User: The target is a Tox-REase-5 domain-containing protein from Pyxidicoccus fallax: MTSRSVGGGGGGGSAKPPTAQGPGKWVSKKPAGSAESQRYQQQVTGRPASEVYMVNDVEYDGFSPHQVLLEAKGEQYQQFFDADGIPLPWFARGEGFKGLMEQARRQSQLAERLGLPLEWHVAEAHTTLAFEQLFKQAGLKNIQVVHVPLRPKR

The starting design is a 64-residue minibinder: MTEEKKKELIERLERISNQIDAALQMMKDGIDGIKFSEKDIEDQIKYTKENLIEFLEDLVLGKK

The two are predicted to dock like this:
Amino acid sequence: MTSRSVGGGGGGGSAKPPTAQGPGKWVSKKPAGSAESQRYQQQVTGRPASEVYMVNDVEYDGFSPHQVLLEAKGEQYQQFFDADGIPLPWFARGEGFKGLMEQARRQSQLAERLGLPLEWHVAEAHTTLAFEQLFKQAGLKNIQVVHVPLRPKR
Amino acid sequence: MTEEKKKELIERLERISNQIDAALQMMKDGIDGIKFSEKDIEDQIKYTKENLIEFLEDLVLGKK
């Protein structure tokens, strides 16, 4: 119930506010990646790229008002995949790919334990398809991959 | 050269340009904080070189 609309005090009984904090907390972090990558993160989360959402030891880029855990993957991924969305051989053997899959696995496992949805917002259409295939093959069933193009600069 | 062929060549060259940009970003800050080894970067550059050589061969040798 949303009776909190009139409350002078936040603390109602034993129930937690449904959208306020969630299971984690926002922490400051030095932004990573290019300016374009940071802009995409801000587009996805609605927050500065210097803020991330930490749950235990797992980092997410954000947490939406609809209680969705968020990860932003900007541009520059599609060149790692062939026309069928299969990772190129050197990428599949590389540390970048290992890191990507480890991030996905850690995020997926915790989100599943929390009973919360997890969305990866992906700027590139081809990368979206490639990630969907990768996560399905890896058994990461709870990552919803969403294609959301990077908005043009204003 | 037909407009269709020109469009194909432009798209290939744009893809090569993006591959160069990706290699640069891998060297600077990584992509979205994902770390890349020297070997990762070398492989990206080799792949880009191979694509550029193939593009040049198609353009210069008149394979239209």

How does it sit?

Reply: Two helices and their connecting loop meet the target. In the binder's loop, Ile31, Ile34 and Phe36 cover a largely hydrophobic patch of target Tyr77, Phe80, Gly96 and Leu100. The first helix lies by target Gln79 and Ser34, while the second reaches Leu88, Trp90 and Glu95. Every structure here, and every gain, loss or tie, is computed rather than measured.

User: I'll call the best design so far the template. Claim: the mutant with D32S, E42K and Q44H is a better binder than the template. Agree or disagree?

Reply: Disagree; it's predicted to be about equal, so the template stays. Binder Asp32 hydrogen-bonds to target Ser37, Tyr77 and the Gly74 backbone. Ser32 keeps the Gly74 bond and trades the others for one from its own backbone to target Lys73. In the second helix, His44 meets target Phe80 and Trp90, which Gln44 only grazes, and position 42 stays off the interface. Gains and losses may cancel.

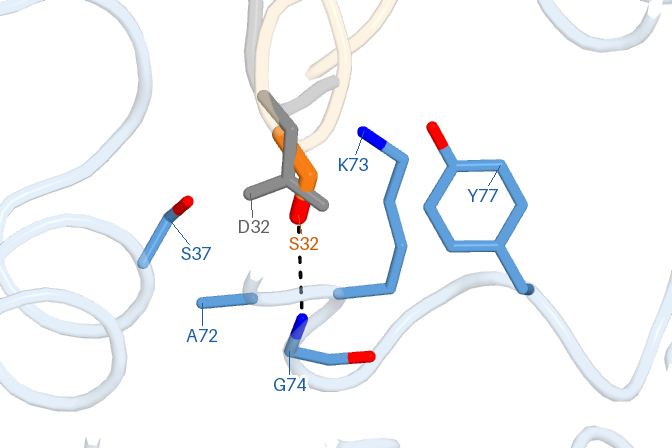
D32S beside target Ser37, Lys73, Gly74 and Tyr77, with the old side chain gray, the new one orange and the target's residues blue. Here and below, any dashes link polar atoms that lie close in one sampled model; some don't hold up in repeat predictions, and the text doesn't count them.

User: Tell me if Q25E, K28E and D32S compromise binding.

Reply: They don't; they strengthen predicted binding, and this mutant becomes the template. In the binder's first helix, Glu25 adds a hydrogen bond to target Ser34, which Gln25 merely touches, while position 28 has no lasting contact. Ser32 again bonds with target Lys73 and Gly74, and binder Asp29 gains a bond to the target's Gly33 backbone. Glutamate is a strong hydrogen-bond acceptor and plausibly suits a serine hydroxyl, but no edit is isolated.

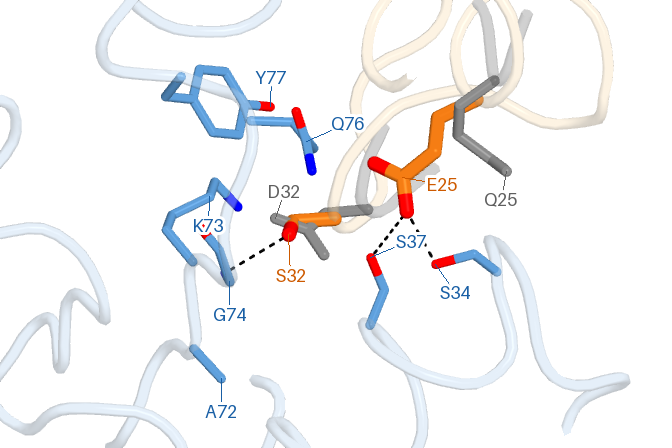
D32S and Q25E near target Ser34, Ser37, Lys73, Gly74 and Tyr77.

User: Give me a call on G30L with S32A: keep, cut, or indifferent?

Reply: Cut; predicted binding worsens sharply, and the mutant has no reliable placement on the target. Both edits lie in the binder's loop. Alanine lacks the hydroxyl of Ser32, beside target Lys73 and Gly74. Gly30 hardly reaches target Gly33, but glycine permits turns that leucine resists, so the loop's shape may suffer.

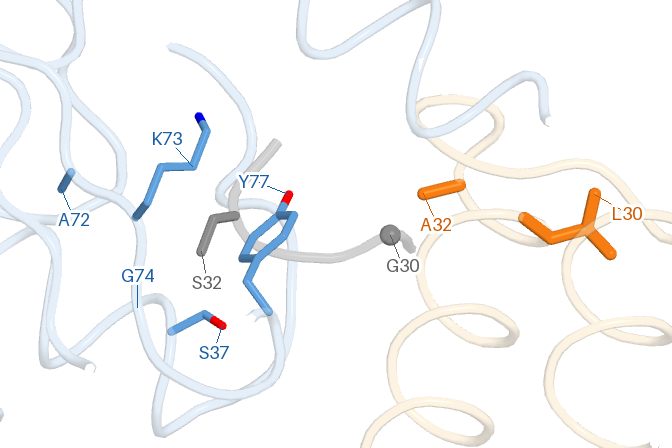
S32A and G30L laid onto the template's pose, near target Lys73, Gly74 and Tyr77.

User: Do A22Y, I31S and Q44N make this a better binder?

Reply: No, a much worse one by prediction. Binder Ile31 nestles against target Gln76, Tyr77 and Phe80, whereas Ser31 only skims the surface. Tyr22, in the first helix, shifts from target Gln79 to Gln76 and Phe80, and Asn44 meets Trp90 without Gln44's hydrogen bond to Gln79. Losing hydrophobic cover over the aromatic rings is a likely cost, though the edits are entangled.

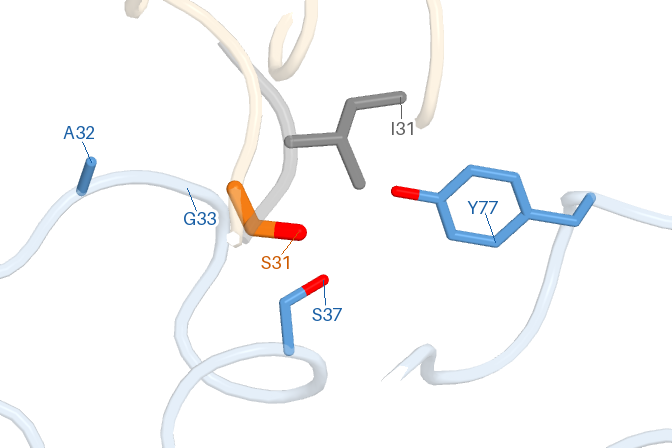
I31S with the old binder laid onto the new pose, near target Ala32, Gly33, Ser37 and Tyr77.

User: Claim: the mutant with D29S and Q44S beats the template. Agree or disagree?

Reply: Disagree; the prediction is about level, and the template stands. Binder Ser29 bonds to the backbone of target Ser34 instead of Gly33, so a short polar residue seems able to do Asp29's job. Ser44 gives up the Gln79 bond and touches target Trp90, while binder Met26 and Phe36 gain aromatic contacts that may compensate.

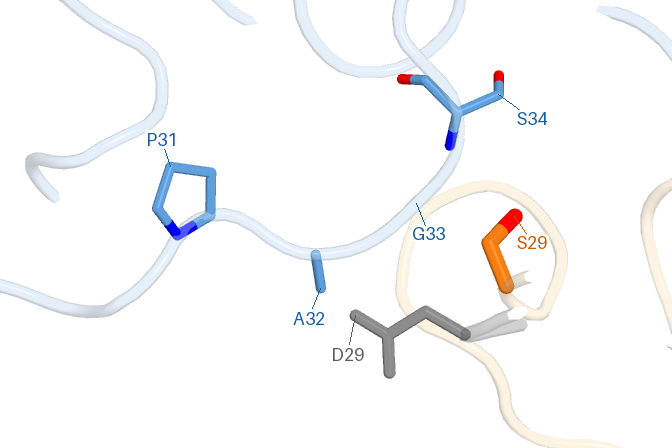
D29S beside target Pro31, Ala32, Gly33 and Ser34.

User: Tell me if S32D, I34L and S37T compromise binding.

Reply: Yes, predicted binding is compromised. In the binder's loop, Asp32 recovers its bonds to target Ser37 and Tyr77 but loses the one to Lys73, and Asp29 lets go of target Gly33. Leu34 keeps target Leu100 but exchanges Gly96 and Gln103 for Gly99. Thr37 meets target Glu95 just as serine does. The loop may seat less well, with no single edit clearly responsible.

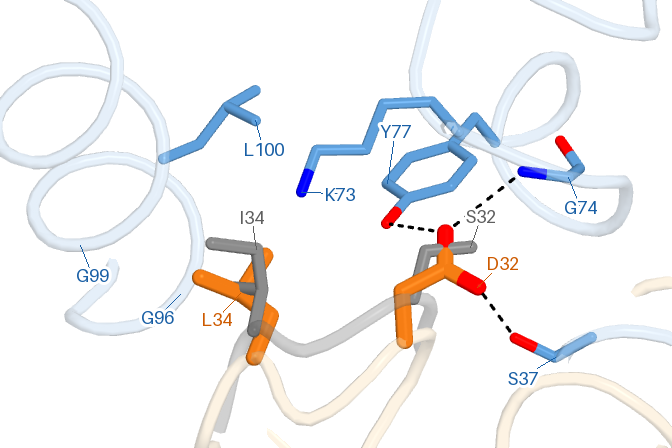
S32D and I34L near target Ser37, Lys73, Tyr77, Gly96 and Leu100.

User: Your call on D29E, S32Q and Q44H: keep, cut, or indifferent?

Reply: Cut; computed binding falls a long way. Binder Glu29, one carbon longer than aspartate, loses the bond to target Gly33. Gln32 reaches target Ser37 but drops the Gly74 bond, and His44 trades the Gln79 bond for contact with Trp90. Longer side chains may fit poorly where the loop runs close to the target's backbone.

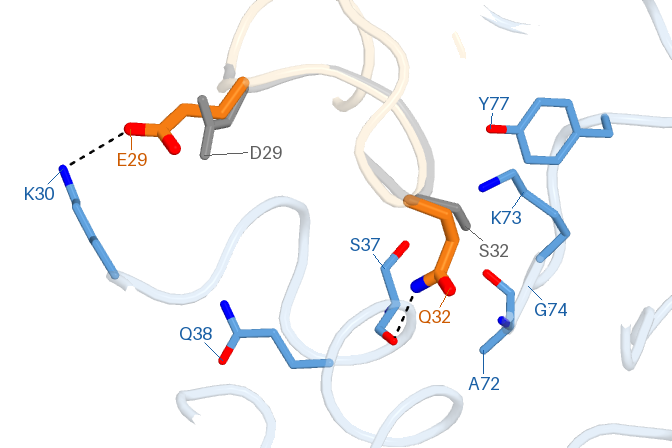
S32Q and D29E near target Lys30, Ser37, Lys73, Gly74 and Tyr77.

User: Do E25M, E28P and S32L improve this binder?

Reply: No, it's predicted to be far worse, with no dependable bound arrangement. Methionine cannot reproduce binder Glu25's bond to target Ser34, and leucine puts greasy bulk at the polar spot by target Lys73 and Gly74. Proline at position 28 could also distort the end of the first helix.

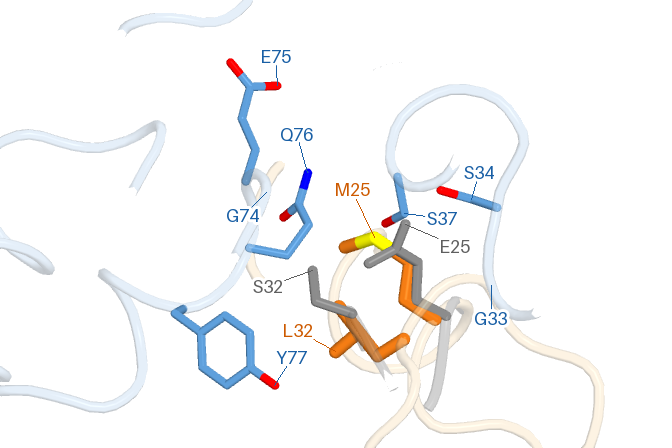
S32L and E25M laid onto the template's pose, near target Ser34, Ser37, Gly74 and Tyr77.

User: Claim: the mutant with A22Y, D40K and D43M outdoes the template. Agree or disagree?

Reply: Disagree; it's expected to bind far worse, and its position on the target is uncertain. In the template's second helix, Asp40 bonds to the backbone of target Glu95 and Gly96, at the start of a helix. Exposed backbone NH groups there typically welcome a carboxylate, which lysine cannot replace. Met43 also alters a contact with target Trp90 and Tyr22 adds bulk by Gln79, so the blame is unresolved.

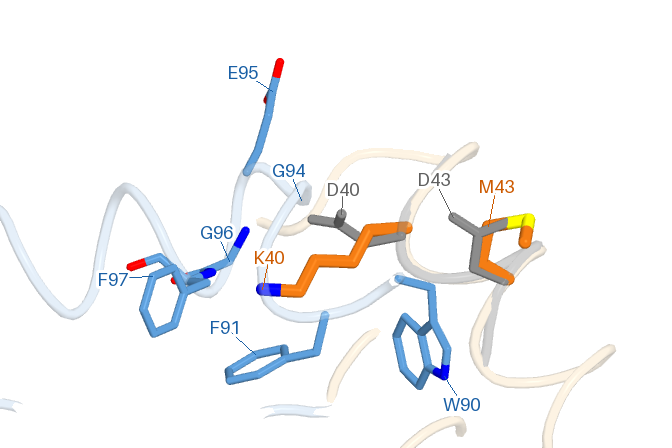
D40K and D43M laid onto the template's pose, near target Trp90, Gly94, Glu95 and Gly96.

User: Tell me if N18Y, A22V and I34V weaken binding.

Reply: Yes, predicted binding is weaker. Binder Asn18 scarcely meets the target, whereas Tyr18 bonds to target Glu124 and the Gln76 backbone. Val22 adds contact with Gln76 and Phe80. In the loop, the smaller Val34 swaps target Gln103 for Tyr77, and Asp29 loses its Gly33 bond. A looser loop might outweigh the helix's gains, but the contacts don't settle it.

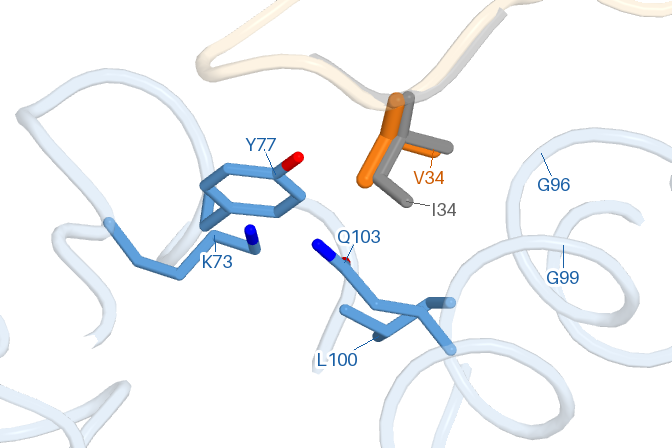
I34V among target Tyr77, Gly96, Leu100 and Gln103.

User: Give me a call on Q19N with D21Q: keep, cut, or indifferent?

Reply: Keep; predicted binding improves, and this is the new template. In the binder's first helix, Asn19 hydrogen-bonds to target Gln79, which Gln19 only leans against. Gln21 settles against target Gln76, which Asp21 hardly reaches. Amides both donate and accept hydrogen bonds, so the right lengths plausibly suit this glutamine-rich surface. The credit belongs to the pair.

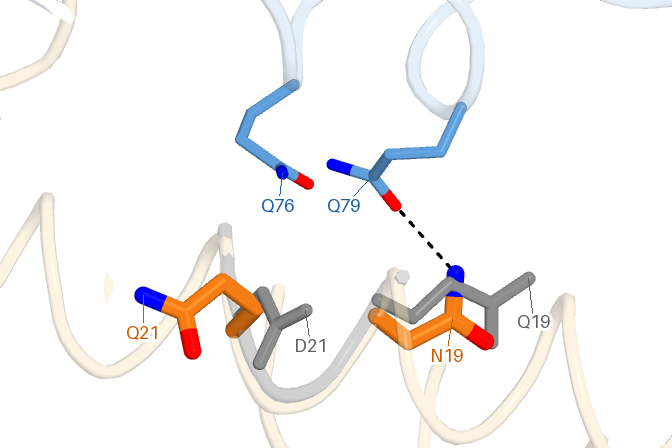
Q19N and D21Q beside target Gln76 and Gln79.

User: Do K5N, D29Q and Q44H make it a better binder?

Reply: No, a far worse one in the predictions. Binder Gln29 loses the bond to target Gly33. His44 touches target Phe80 and Trp90, but neither it nor binder Asn19 bonds to Gln79. Position 5, early in the first helix, stays clear of the target, so the lost polar contacts are the likelier cause.

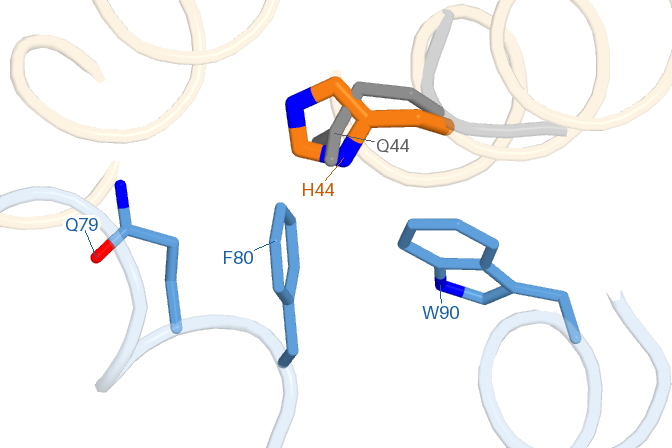
Q44H beside target Gln79, Phe80 and Trp90.

User: Claim: the mutant with just D29Q and Q44H betters the template. Agree or disagree?

Reply: Disagree; modelled binding is again far worse, so K5N isn't needed for the drop. The same bonds to target Gly33 and Gln79 vanish. Binder Met26 gains contact with target Phe80 and Trp90, apparently without making up for them.

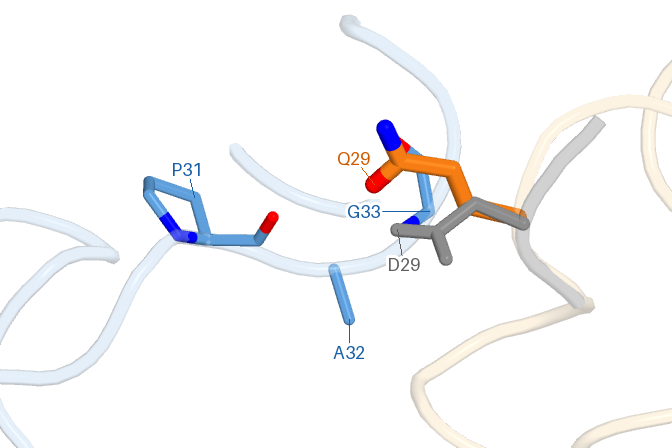
D29Q beside target Pro31, Ala32 and Gly33.

User: Tell me if N19T, D29V and S32Y compromise binding.

Reply: Yes, severely by prediction, and no trustworthy pose emerges. Binder Thr19 may be too short to reach target Gln79, Val29 has no polar group to offer Gly33, and Tyr32 may crowd Lys73 and Gly74. Any of these could contribute.

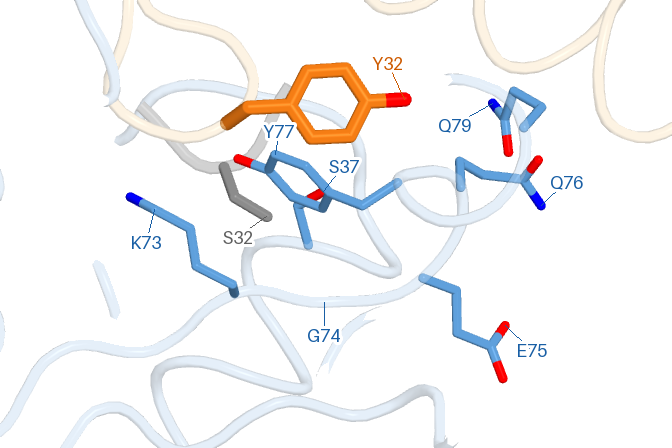
S32Y near target Ser37, Lys73, Gly74 and Tyr77.

User: What about N19Q with E25Q: keep, cut, or indifferent?

Reply: Cut; predicted binding worsens greatly. Both binder positions revert to their starting glutamine. They still touch target Gln79 and Ser34, respectively, but neither hydrogen-bonds. That suggests at least one of these bonds matters, and that proximity is a poor substitute.

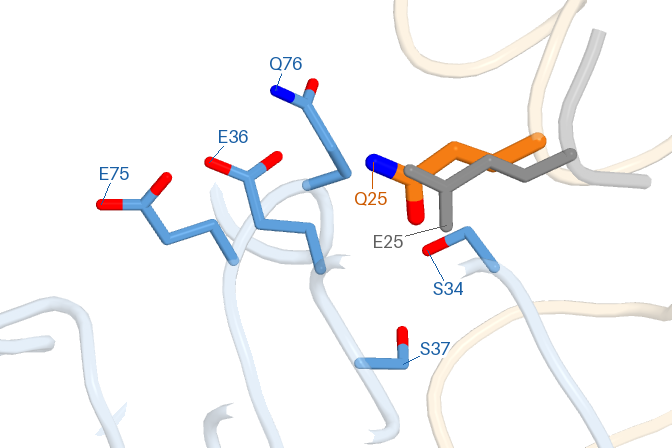
E25Q near target Ser34, Glu36, Ser37 and Gln76.

User: Do D29Q, Q44H and K64R give a better binder?

Reply: No, a much worse one as computed. Arg64, at the binder's tail, is off the interface. Gln29 keeps the bond to target Gly33 here, so losing it cannot be the whole explanation for this pair. Binder positions 19 and 44 again lose their bonds to target Gln79, and a new one from the Asn18 backbone doesn't appear to compensate.

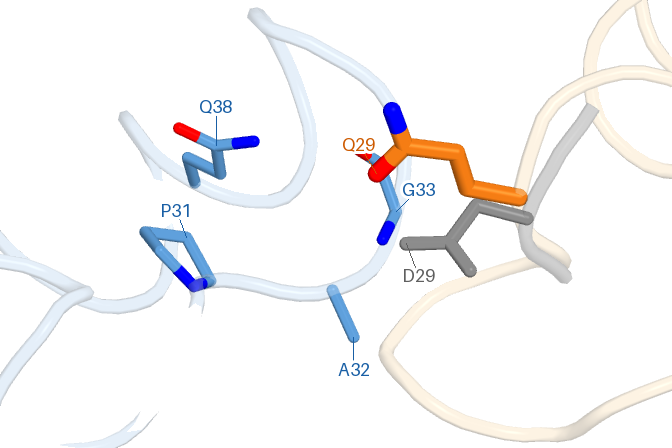
D29Q near target Pro31, Ala32, Gly33 and Gln38.

User: Claim: the mutant with A22N and Q44H is a better binder than the template. Agree or disagree?

Reply: Disagree; it's predicted to bind far worse. Binder Asn22 leaves target Gln79 to bond with Gln76, His44 keeps Trp90 but loses the Gln79 bond, and binder Asp29 releases target Gly33. Histidine may fit poorly here, but Q44H is never tested alone and also appears in a neutral mutant of the starting design.

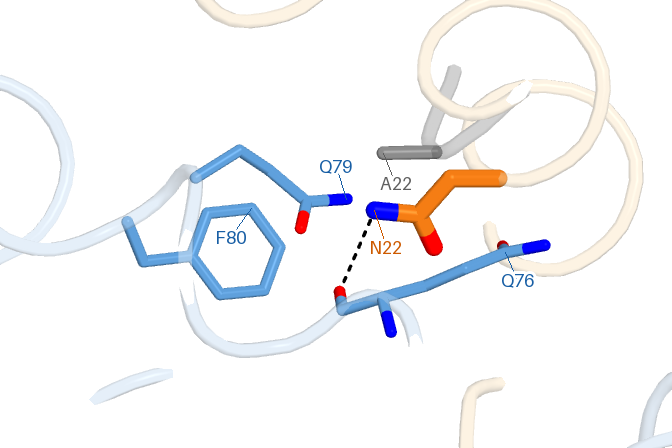
A22N beside target Gln76, Gln79 and Phe80.

User: Which design comes out best, and what does this target want?

Reply: The best carries Q19N, D21Q, Q25E, K28E and D32S: MTEEKKKELIERLERISNNIQAALEMMEDGISGIKFSEKDIEDQIKYTKENLIEFLEDLVLGKK

It is predicted to bind far better than the start, with a confidently modelled interface.

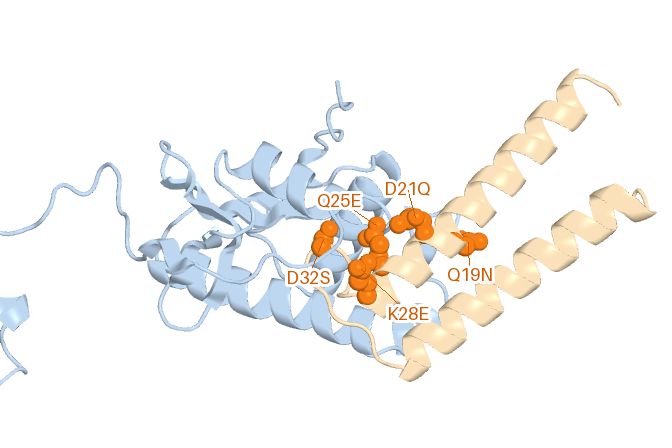
The whole final complex, with the target pale blue, the binder pale orange and the side chains that differ from the start as orange spheres.

The predictions favor a hydrophobic loop ringed by well-fitted polar groups. Binder Ile31, Ile34 and Phe36 cover target Tyr77, Phe80, Gly96 and Leu100, while Asp43 and Tyr47 lie against Trp90. Around them, binder Glu25 bonds to target Ser34, Asp40 to the Glu95 and Gly96 backbone, and Asn19 and Gln44 to Gln79, with Gln21 against Gln76. Short polar residues seem best at binder positions 29 and 32: aspartate or serine by target Gly33, and serine by Lys73 and Gly74.

They disfavor mutants with long or nonpolar residues at 29 or 32, anything larger than alanine tried at 22, serine at 31, lysine at 40 and, usually, histidine at 44. These edits all come in combinations, so each preference is an inference.